# Changing a nanobody against a YodC family protein

A phenylalanine stands on a strand of the target, a YodC family protein from Enterobacteriaceae, and side chains from the starting nanobody's first two binding loops, CDR1 and CDR2, gather around it. The third loop, CDR3, reaches an isoleucine and a proline-rich tail, and the framework also meets the target.

Target sequence: MSNNSGGLRFKVGDIVYLVSGGPSMSVAEQVRDFKAERGWYYTGHYKCQWFSGKKLDHGVFPEESLTSTPPKP

Starting nanobody: QVQLVESGGGLVQAGGSLRLSCAASGFTSDDRYVHWYRQAPGKEREWVAAIDMDDGYTHYADSVKGRFTISRDNAKNTVYLQMNSLKPEDTAVYYCNVIELLEVHRARSYWGQGTQVTVSS

Structure prediction before any mutation:
Amino acid sequence: MSNNSGGLRFKVGDIVYLVSGGPSMSVAEQVRDFKAERGWYYTGHYKCQWFSGKKLDHGVFPEESLTSTPPKP
Amino acid sequence: QVQLVESGGGLVQAGGSLRLSCAASGFTSDDRYVHWYRQAPGKEREWVAAIDMDDGYTHYADSVKGRFTISRDNAKNTVYLQMNSLKPEDTAVYYCNVIELLEVHRARSYWGQGTQVTVSS
């Protein structure tokens, strides 16, 4: 029962960008995983979504790949 | 000035239905997407559904597929979330989030105040 996302850099609903460039994305999930010795924990990865034509594409990215500031074109 | 108001929440028995509304106006761009999110007490916010305001394409989280339908009425600047076959685990505050895409590779994000949905067993 870990619901503490206060230490996480990004929250569900935030607008983020890949540091390498690309579209505006919405954070859809702060990714968790499970280890027997630790229980559930946040991995530092985020599921992000964006519209690509008529599709809602998604990807899972590490925190280090993301920024809240639009990259230069 | 952008204004965004959610409504339609309430108390309903399991198996029942509710329709949420998100009335949103004052945007300077026609290129908008609308998401619904929800947050139950003690839990992290969860994405529920999305709609492209231009062509009406819809997308849903697995937990709500087949039960919830997102739709829009552009004449009224309103997005709806029809929630059917409601379960106690759908109990949450539901938030409308409008993403306005701007011409300079930027997005603005707007949030409503939230509307409470309570599903009793």

All structures and effects described here come from computation, and none from experiment. Each mutant is made from, and compared with, the best design so far, called the reference. Changes are always in the binder.

## Tyr33 to Glu

Does changing Tyr33 to Glu do anything to binding at all? Yes, it is predicted to weaken it greatly. In the reference, this CDR1 tyrosine lies against target Phe51, whereas the mutant cannot be placed reliably on the target. A charged carboxylate is probably a poor substitute for a ring beside that nonpolar side chain.

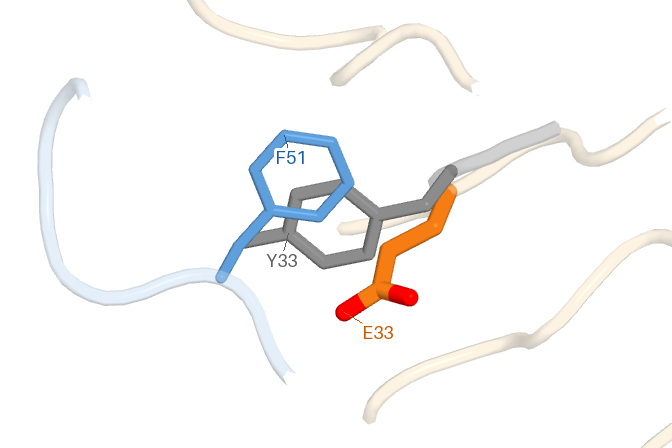
Tyr33 to Glu beside target Phe51, with the old side chain gray, the new one orange and the target blue. The close-ups each come from a single predicted structure, whose polar contacts are dashed; the discussion ignores those that don't recur across predictions.

## Ala50 to Phe

Would Ala50 to Phe make this a better or a worse binder? A far worse one, by prediction. Ala50, in CDR2, touches target Phe51 with a side chain that is only a methyl group. No dependable complex emerges with phenylalanine, which suggests there is too little room for another ring.

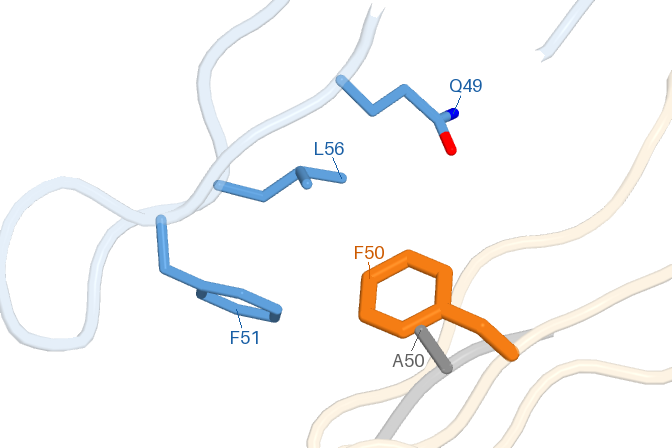
Ala50 to Phe among target Gln49, Phe51 and Leu56.

## Ile99 to Val

Is the Ile99 to Val mutant predicted to be the better binder? Yes, and it becomes the reference. Valine keeps this CDR3 position against target Ile15 with one carbon fewer. Further along the loop, His105 gains contact with target Pro23 and a backbone hydrogen bond with target Ser24, while Arg106 reaches target Pro71. The smaller side chain may let CDR3 settle closer.

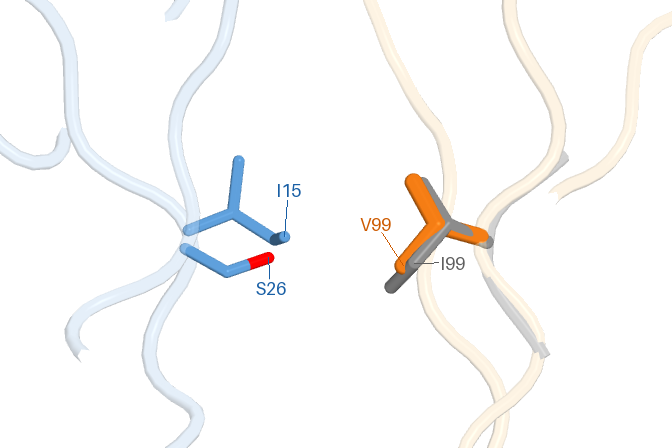
Ile99 to Val near target Ile15 and Ser26.

## Tyr33 to Glu, with Val99 in place

Does Tyr33 to Glu affect binding in this new reference? Yes, predicted binding falls sharply. The ring that rests on target Phe51 is gone, and again the model finds no convincing arrangement. The gain from Val99 apparently cannot cover that loss.

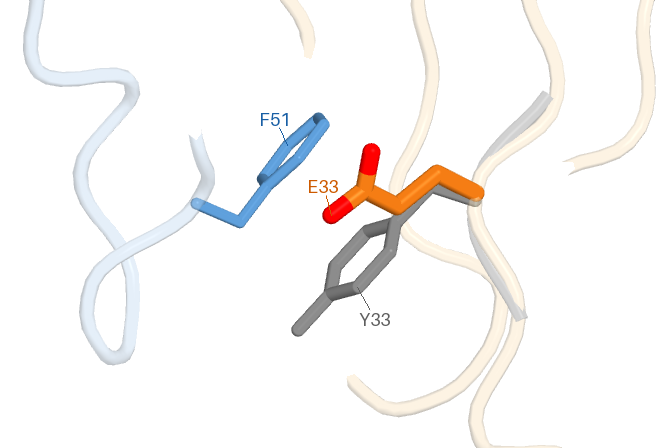
Tyr33 to Glu by target Phe51, with the mutant laid onto the earlier design's pose.

## Ile51 to Met and Ser109 to Phe

Do Ile51 to Met and Ser109 to Phe give a better or a worse binder? The prediction is far worse. The binder's Ile51, in CDR2, only grazes target Phe51, while Ser109, in CDR3, sits against target Ile15. A ring might crowd that isoleucine, but the mutant's placement is uncertain and neither change is tested alone.

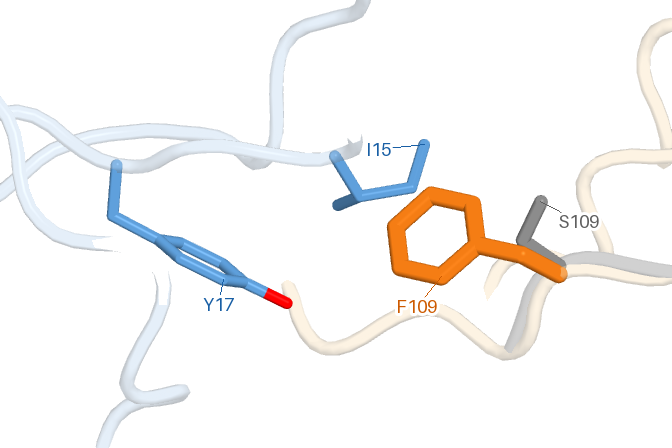
Ser109 to Phe near target Ile15 and Tyr17, overlaid on the earlier design's pose.

## Asp55 to Ser and Val104 to Tyr

Is the mutant with Asp55 to Ser and Val104 to Tyr predicted to bind better? Yes, and both changes are carried forward. In CDR2, Asp55 brushes target Lys54, whereas serine has no lasting contact. In CDR3, Tyr104 takes over valine's contact with target Pro73, and aromatic rings often stack well on proline.

Elsewhere, binder His59 gains a hydrogen bond to the backbone of target Leu56, and His105 loses its bond to target Ser24. Either change could be responsible for the improvement.

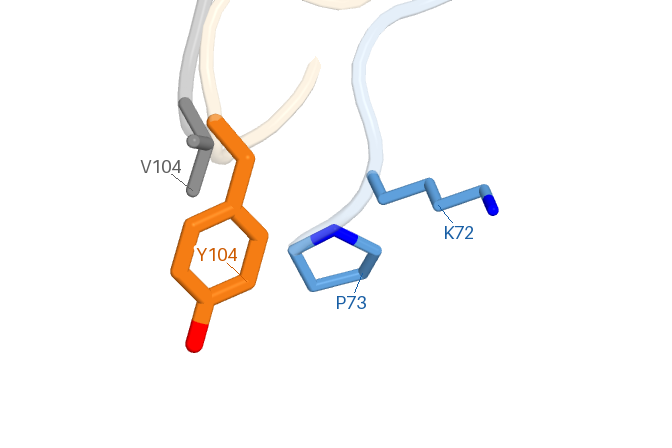
Val104 to Tyr beside target Lys72 and Pro73.

## Tyr33 to Glu, with Ser55 and Tyr104 in place

Does Tyr33 to Glu make any difference now? Yes, it severely weakens computed binding. This time the glutamate is modelled against target Phe51, and binder His105 regains its backbone bond with target Ser24. Merely reaching the phenylalanine seems insufficient, so the broad, uncharged face of tyrosine probably matters.

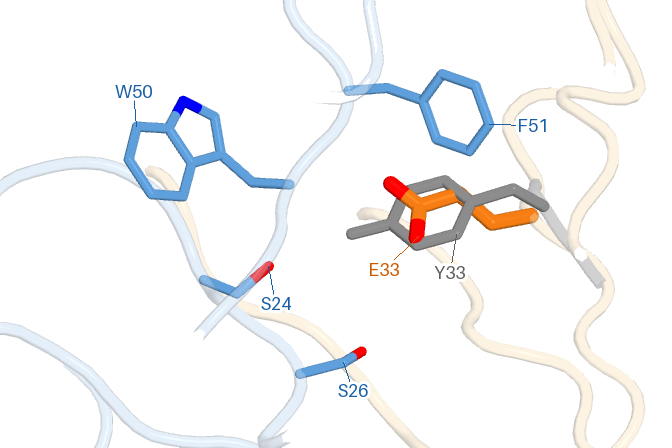
Tyr33 to Glu with target Ser24, Ser26, Trp50 and Phe51.

## Tyr33 to Asp and Ser109 to Tyr

Is the binder better or worse after Tyr33 to Asp and Ser109 to Tyr? It is predicted to be much worse, and has no trustworthy bound structure. One change replaces the ring at target Phe51 with a short acid, and the other adds bulk at target Ile15. The first echoes the glutamate mutants, though both may contribute.

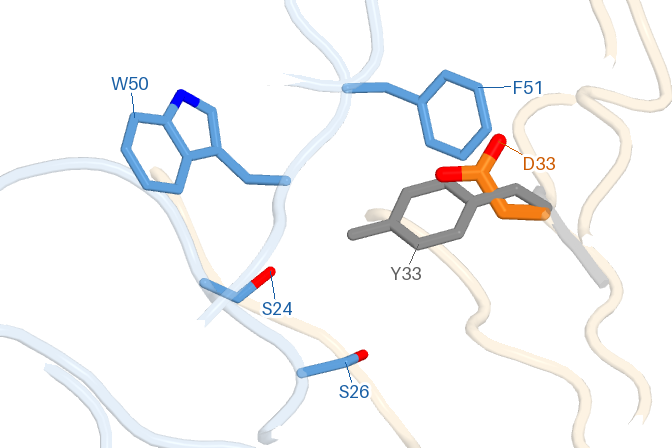
Tyr33 to Asp on the earlier design's pose, with target Ser24, Ser26, Trp50 and Phe51.

## His35 to Tyr and Ser109 to Trp

Should His35 to Tyr with Ser109 to Trp be expected to bind better? No, far worse. His35, in CDR1, lightly touches target Ser26 and Gln49, and Ser109 meets target Ile15. Both replacements are larger, so crowding is plausible, but without a reliable complex it cannot be located.

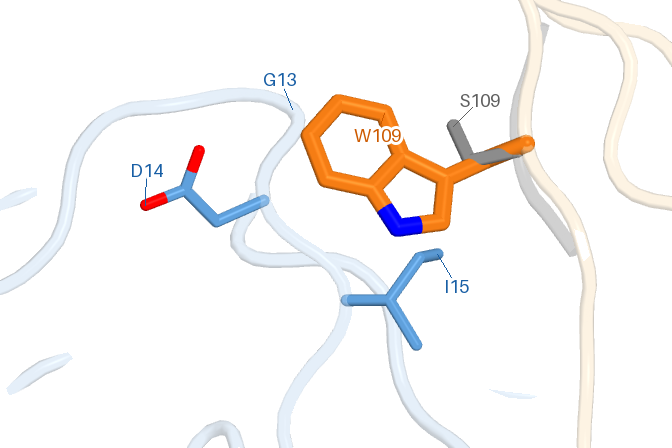
Ser109 to Trp on the earlier design's pose, near target Gly13, Asp14 and Ile15.

## Asp52 to Asn and Tyr104 to Val

Do Asp52 to Asn and Tyr104 to Val alter binding at all? Yes, they greatly weaken it in the model. Asn52, in CDR2, stays against target Phe51 and even adds a hydrogen bond to the backbone of target Gly53. Val104, however, does not hold tyrosine's contact with target Pro73. That loss is the more visible explanation, although the pair does not isolate it.

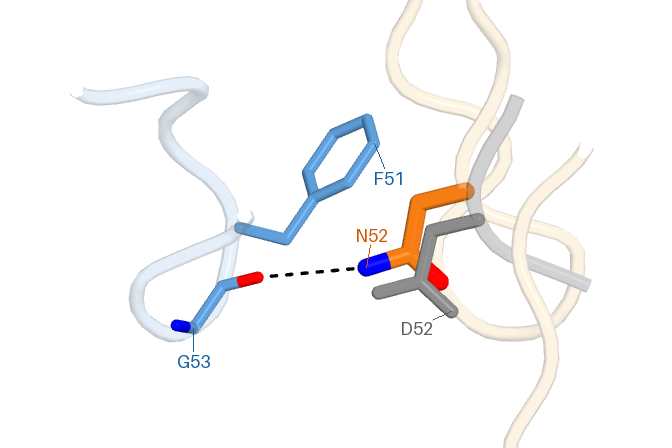
Asp52 to Asn beside target Phe51 and Gly53.

## Asp52 to Ala

Does Asp52 to Ala turn this into a better or a worse binder? Neither; predicted binding stays comparable, and the reference keeps Asp52. Alanine still touches target Phe51, suggesting that the carboxylate adds little and that the base of the side chain supplies the useful contact.

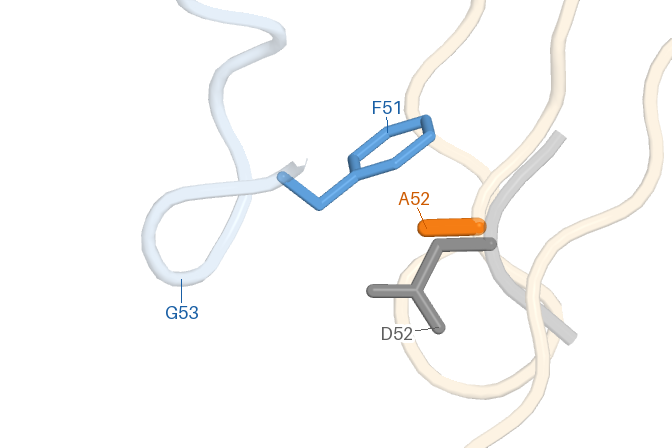
Asp52 to Ala beside target Phe51 and Gly53.

## Ser109 to Arg

Is Ser109 to Arg predicted to improve on the reference? No, it is predicted to be far worse. Serine fits against target Ile15, while the arginine mutant has no well-defined way to dock. This single change implicates position 109 directly: a long, charged chain probably suits neither the space nor its nonpolar neighbor.

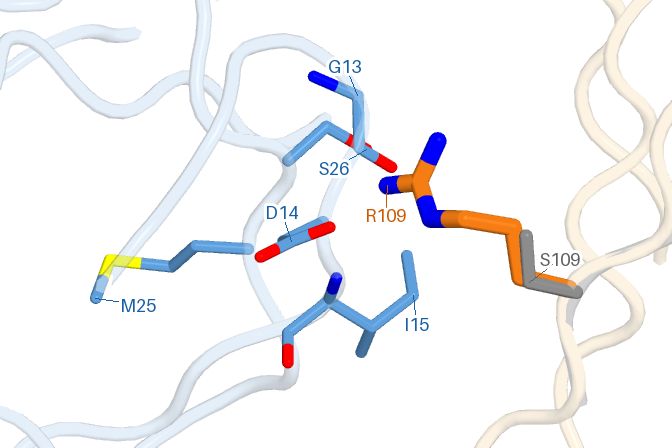
Ser109 to Arg on the earlier design's pose, with target Gly13, Asp14, Ile15, Met25 and Ser26.

## His105 to Tyr and Ser109 to Arg

Does pairing His105 to Tyr with Ser109 to Arg affect binding? Yes, predicted binding drops steeply. In the reference, His105 lies on target Gly22 and Pro23, and Ser109 on target Ile15; the mutant's contacts cannot be established. Arg109 is very damaging alone, so this shows only that Tyr105 does not rescue it.

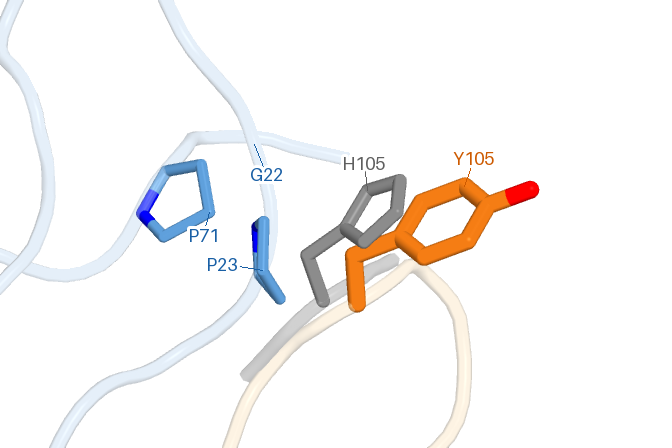
His105 to Tyr on the earlier design's pose, near target Gly22, Pro23 and Pro71.

## Ile51 to Pro and Tyr57 to His

Would Ile51 to Pro and Tyr57 to His leave a better or a worse binder? A far worse one, as computed. Binder Pro51 still skims target Phe51, but His57 loses tyrosine's contact with target Lys54.

The surroundings also shift. Binder Ala50 and Asp52 leave target Phe51 as Met53 arrives, and Trp47 trades contact with target Leu56 for a hydrogen bond to target Gln49. Proline may distort CDR2, though its effect cannot be separated from that of His57.

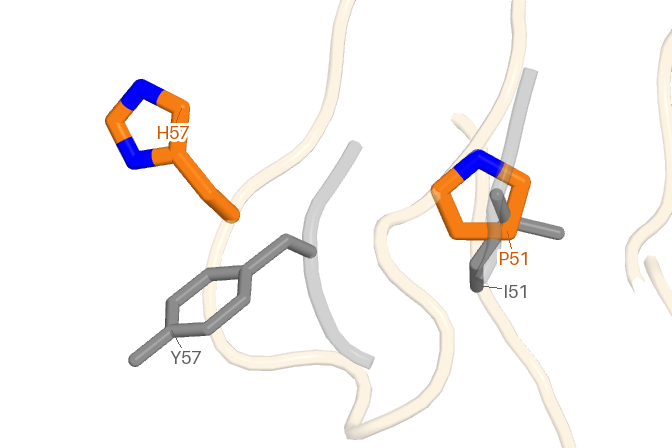
Tyr57 to His and Ile51 to Pro, with the old binder laid onto the new pose and no target residue close enough to draw.

## Asp52 to Phe and Tyr104 to Met

Is the mutant with Asp52 to Phe and Tyr104 to Met predicted to be the better binder? No, much worse, and its bound position is unresolved. Phenylalanine may overfill the spot where aspartate meets target Phe51, while methionine lacks the flat ring that rests on target Pro73. Either could account for the result.

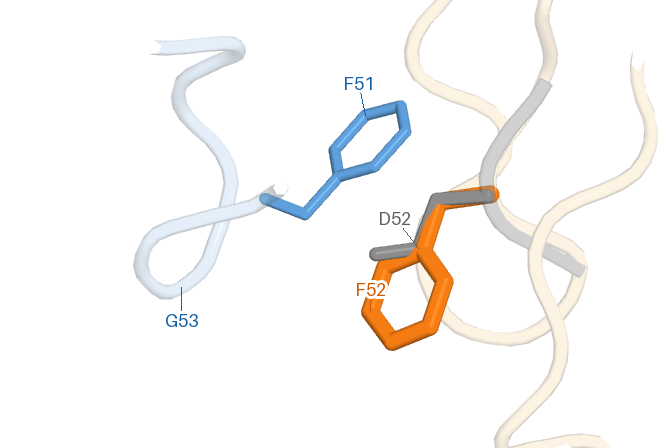
Asp52 to Phe beside target Phe51 and Gly53.

## Ser109 to His

Does Ser109 to His do anything to binding? Yes, it is predicted to weaken it heavily. Serine's contact with target Ile15 gives way to a complex too uncertain to read. Histidine is usually uncharged, so size is the likelier problem it shares with arginine. That also fits the paired mutants carrying Phe, Tyr or Trp here.

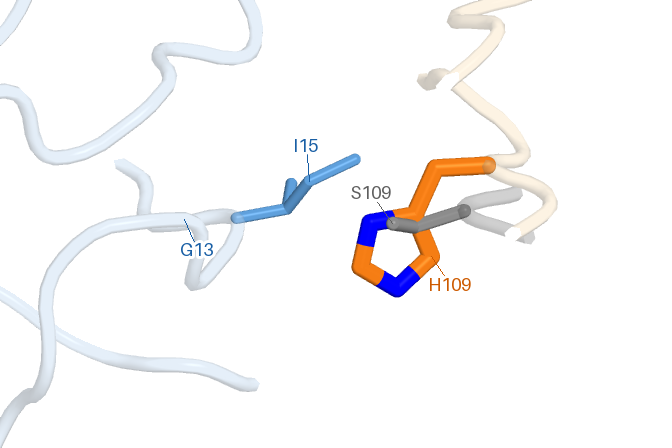
Ser109 to His near target Gly13 and Ile15.

## Tyr104 to Asp and Arg106 to Leu

Do Tyr104 to Asp and Arg106 to Leu make a better or a worse binder? A worse one, by prediction. Asp104 loses hold of target Pro73. Leu106 settles on target Pro70, replacing arginine's glancing contacts with target Tyr17 and the tail prolines. Between them, His105 leaves target Gly22 and Pro23 and makes a backbone hydrogen bond to target Tyr17. The new contacts apparently do not repay those lost.

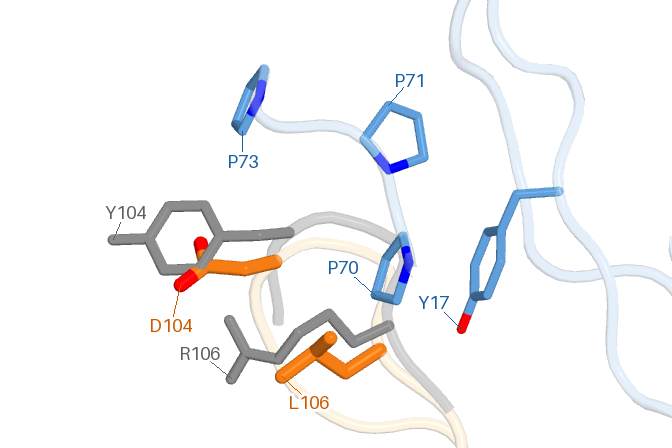
Arg106 to Leu and Tyr104 to Asp with target Tyr17, Pro70, Pro71 and Pro73.

## Tyr57 to Phe

Is the Tyr57 to Phe mutant expected to bind better? No, far worse. Both rings lie against target Lys54, so the contacts do not explain the drop. The missing hydroxyl may matter: Tyr57 hydrogen-bonds to that lysine in the starting design, although that bond is not seen in the reference.

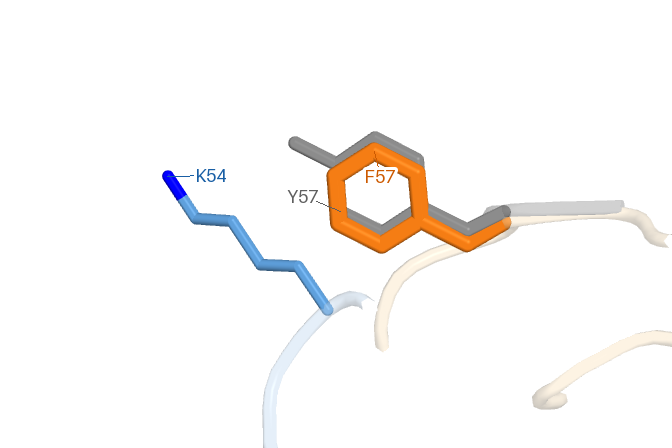
Tyr57 to Phe beside target Lys54.

## Ser55 to Gly and Leu101 to Ile

Do Ser55 to Gly and Leu101 to Ile have any effect on binding? Yes, they are predicted to strengthen it, and both are kept. Position 55 stays without a stable target contact, and Ile101, in CDR3, grazes target Ser24 as leucine does. Elsewhere, binder His59 gains a hydrogen bond to the backbone of target Lys54, and Arg106 closes on target Pro73. The benefit may come indirectly through loop shape, from either change.

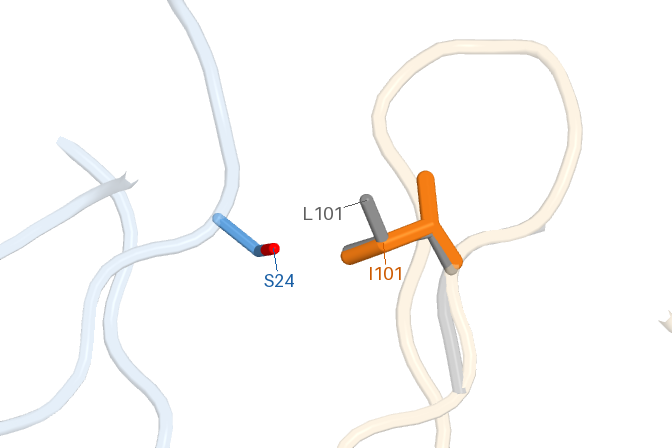
Leu101 to Ile near target Ser24.

## The resulting design

The best design overall: QVQLVESGGGLVQAGGSLRLSCAASGFTSDDRYVHWYRQAPGKEREWVAAIDMDGGYTHYADSVKGRFTISRDNAKNTVYLQMNSLKPEDTAVYYCNVVEILEYHRARSYWGQGTQVTVSS

Relative to the start, it carries Asp55 to Gly, Ile99 to Val, Leu101 to Ile and Val104 to Tyr. It is predicted to bind far better, and its interface is modelled with confidence.

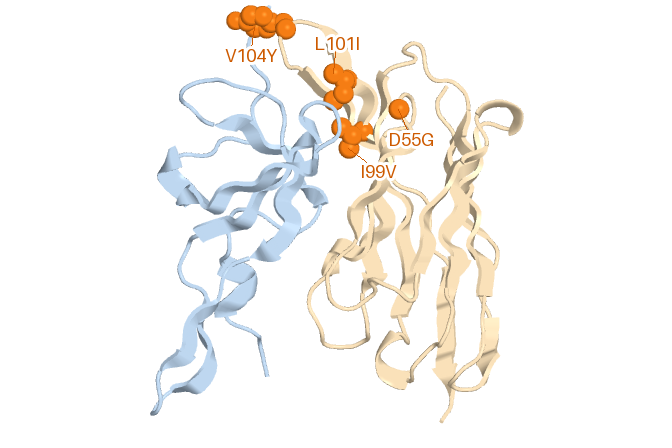
The final complex, with the target pale blue, the binder pale orange and the changed side chains as orange spheres.

## What this target wants from a binder

Around target Phe51, the predictions favor a tyrosine at binder position 33, a small alanine at 50 and a compact residue at 52, where Asp and Ala both serve. They favor Tyr57, hydroxyl included, against target Lys54. Beside target Ile15, they prefer small side chains: valine at 99 and serine at 109.

The favored CDR3 covers the target's prolines, with Tyr104 on target Pro73, His105 on target Pro23 and Arg106 along target Pro71 and Pro73, although these positions are changed only in pairs. Gly55 and Ile101 are favored together, with little direct contact. Binder His59, Ala107 and the framework residues Tyr37, Glu44, Arg45, Trp47 and Trp111 complete the interface, but their preferences are untested.

The predictions argue against an acid at 33, bulk at 50 or 109, and replacing the tyrosine at 57 or, less certainly, the one at 104.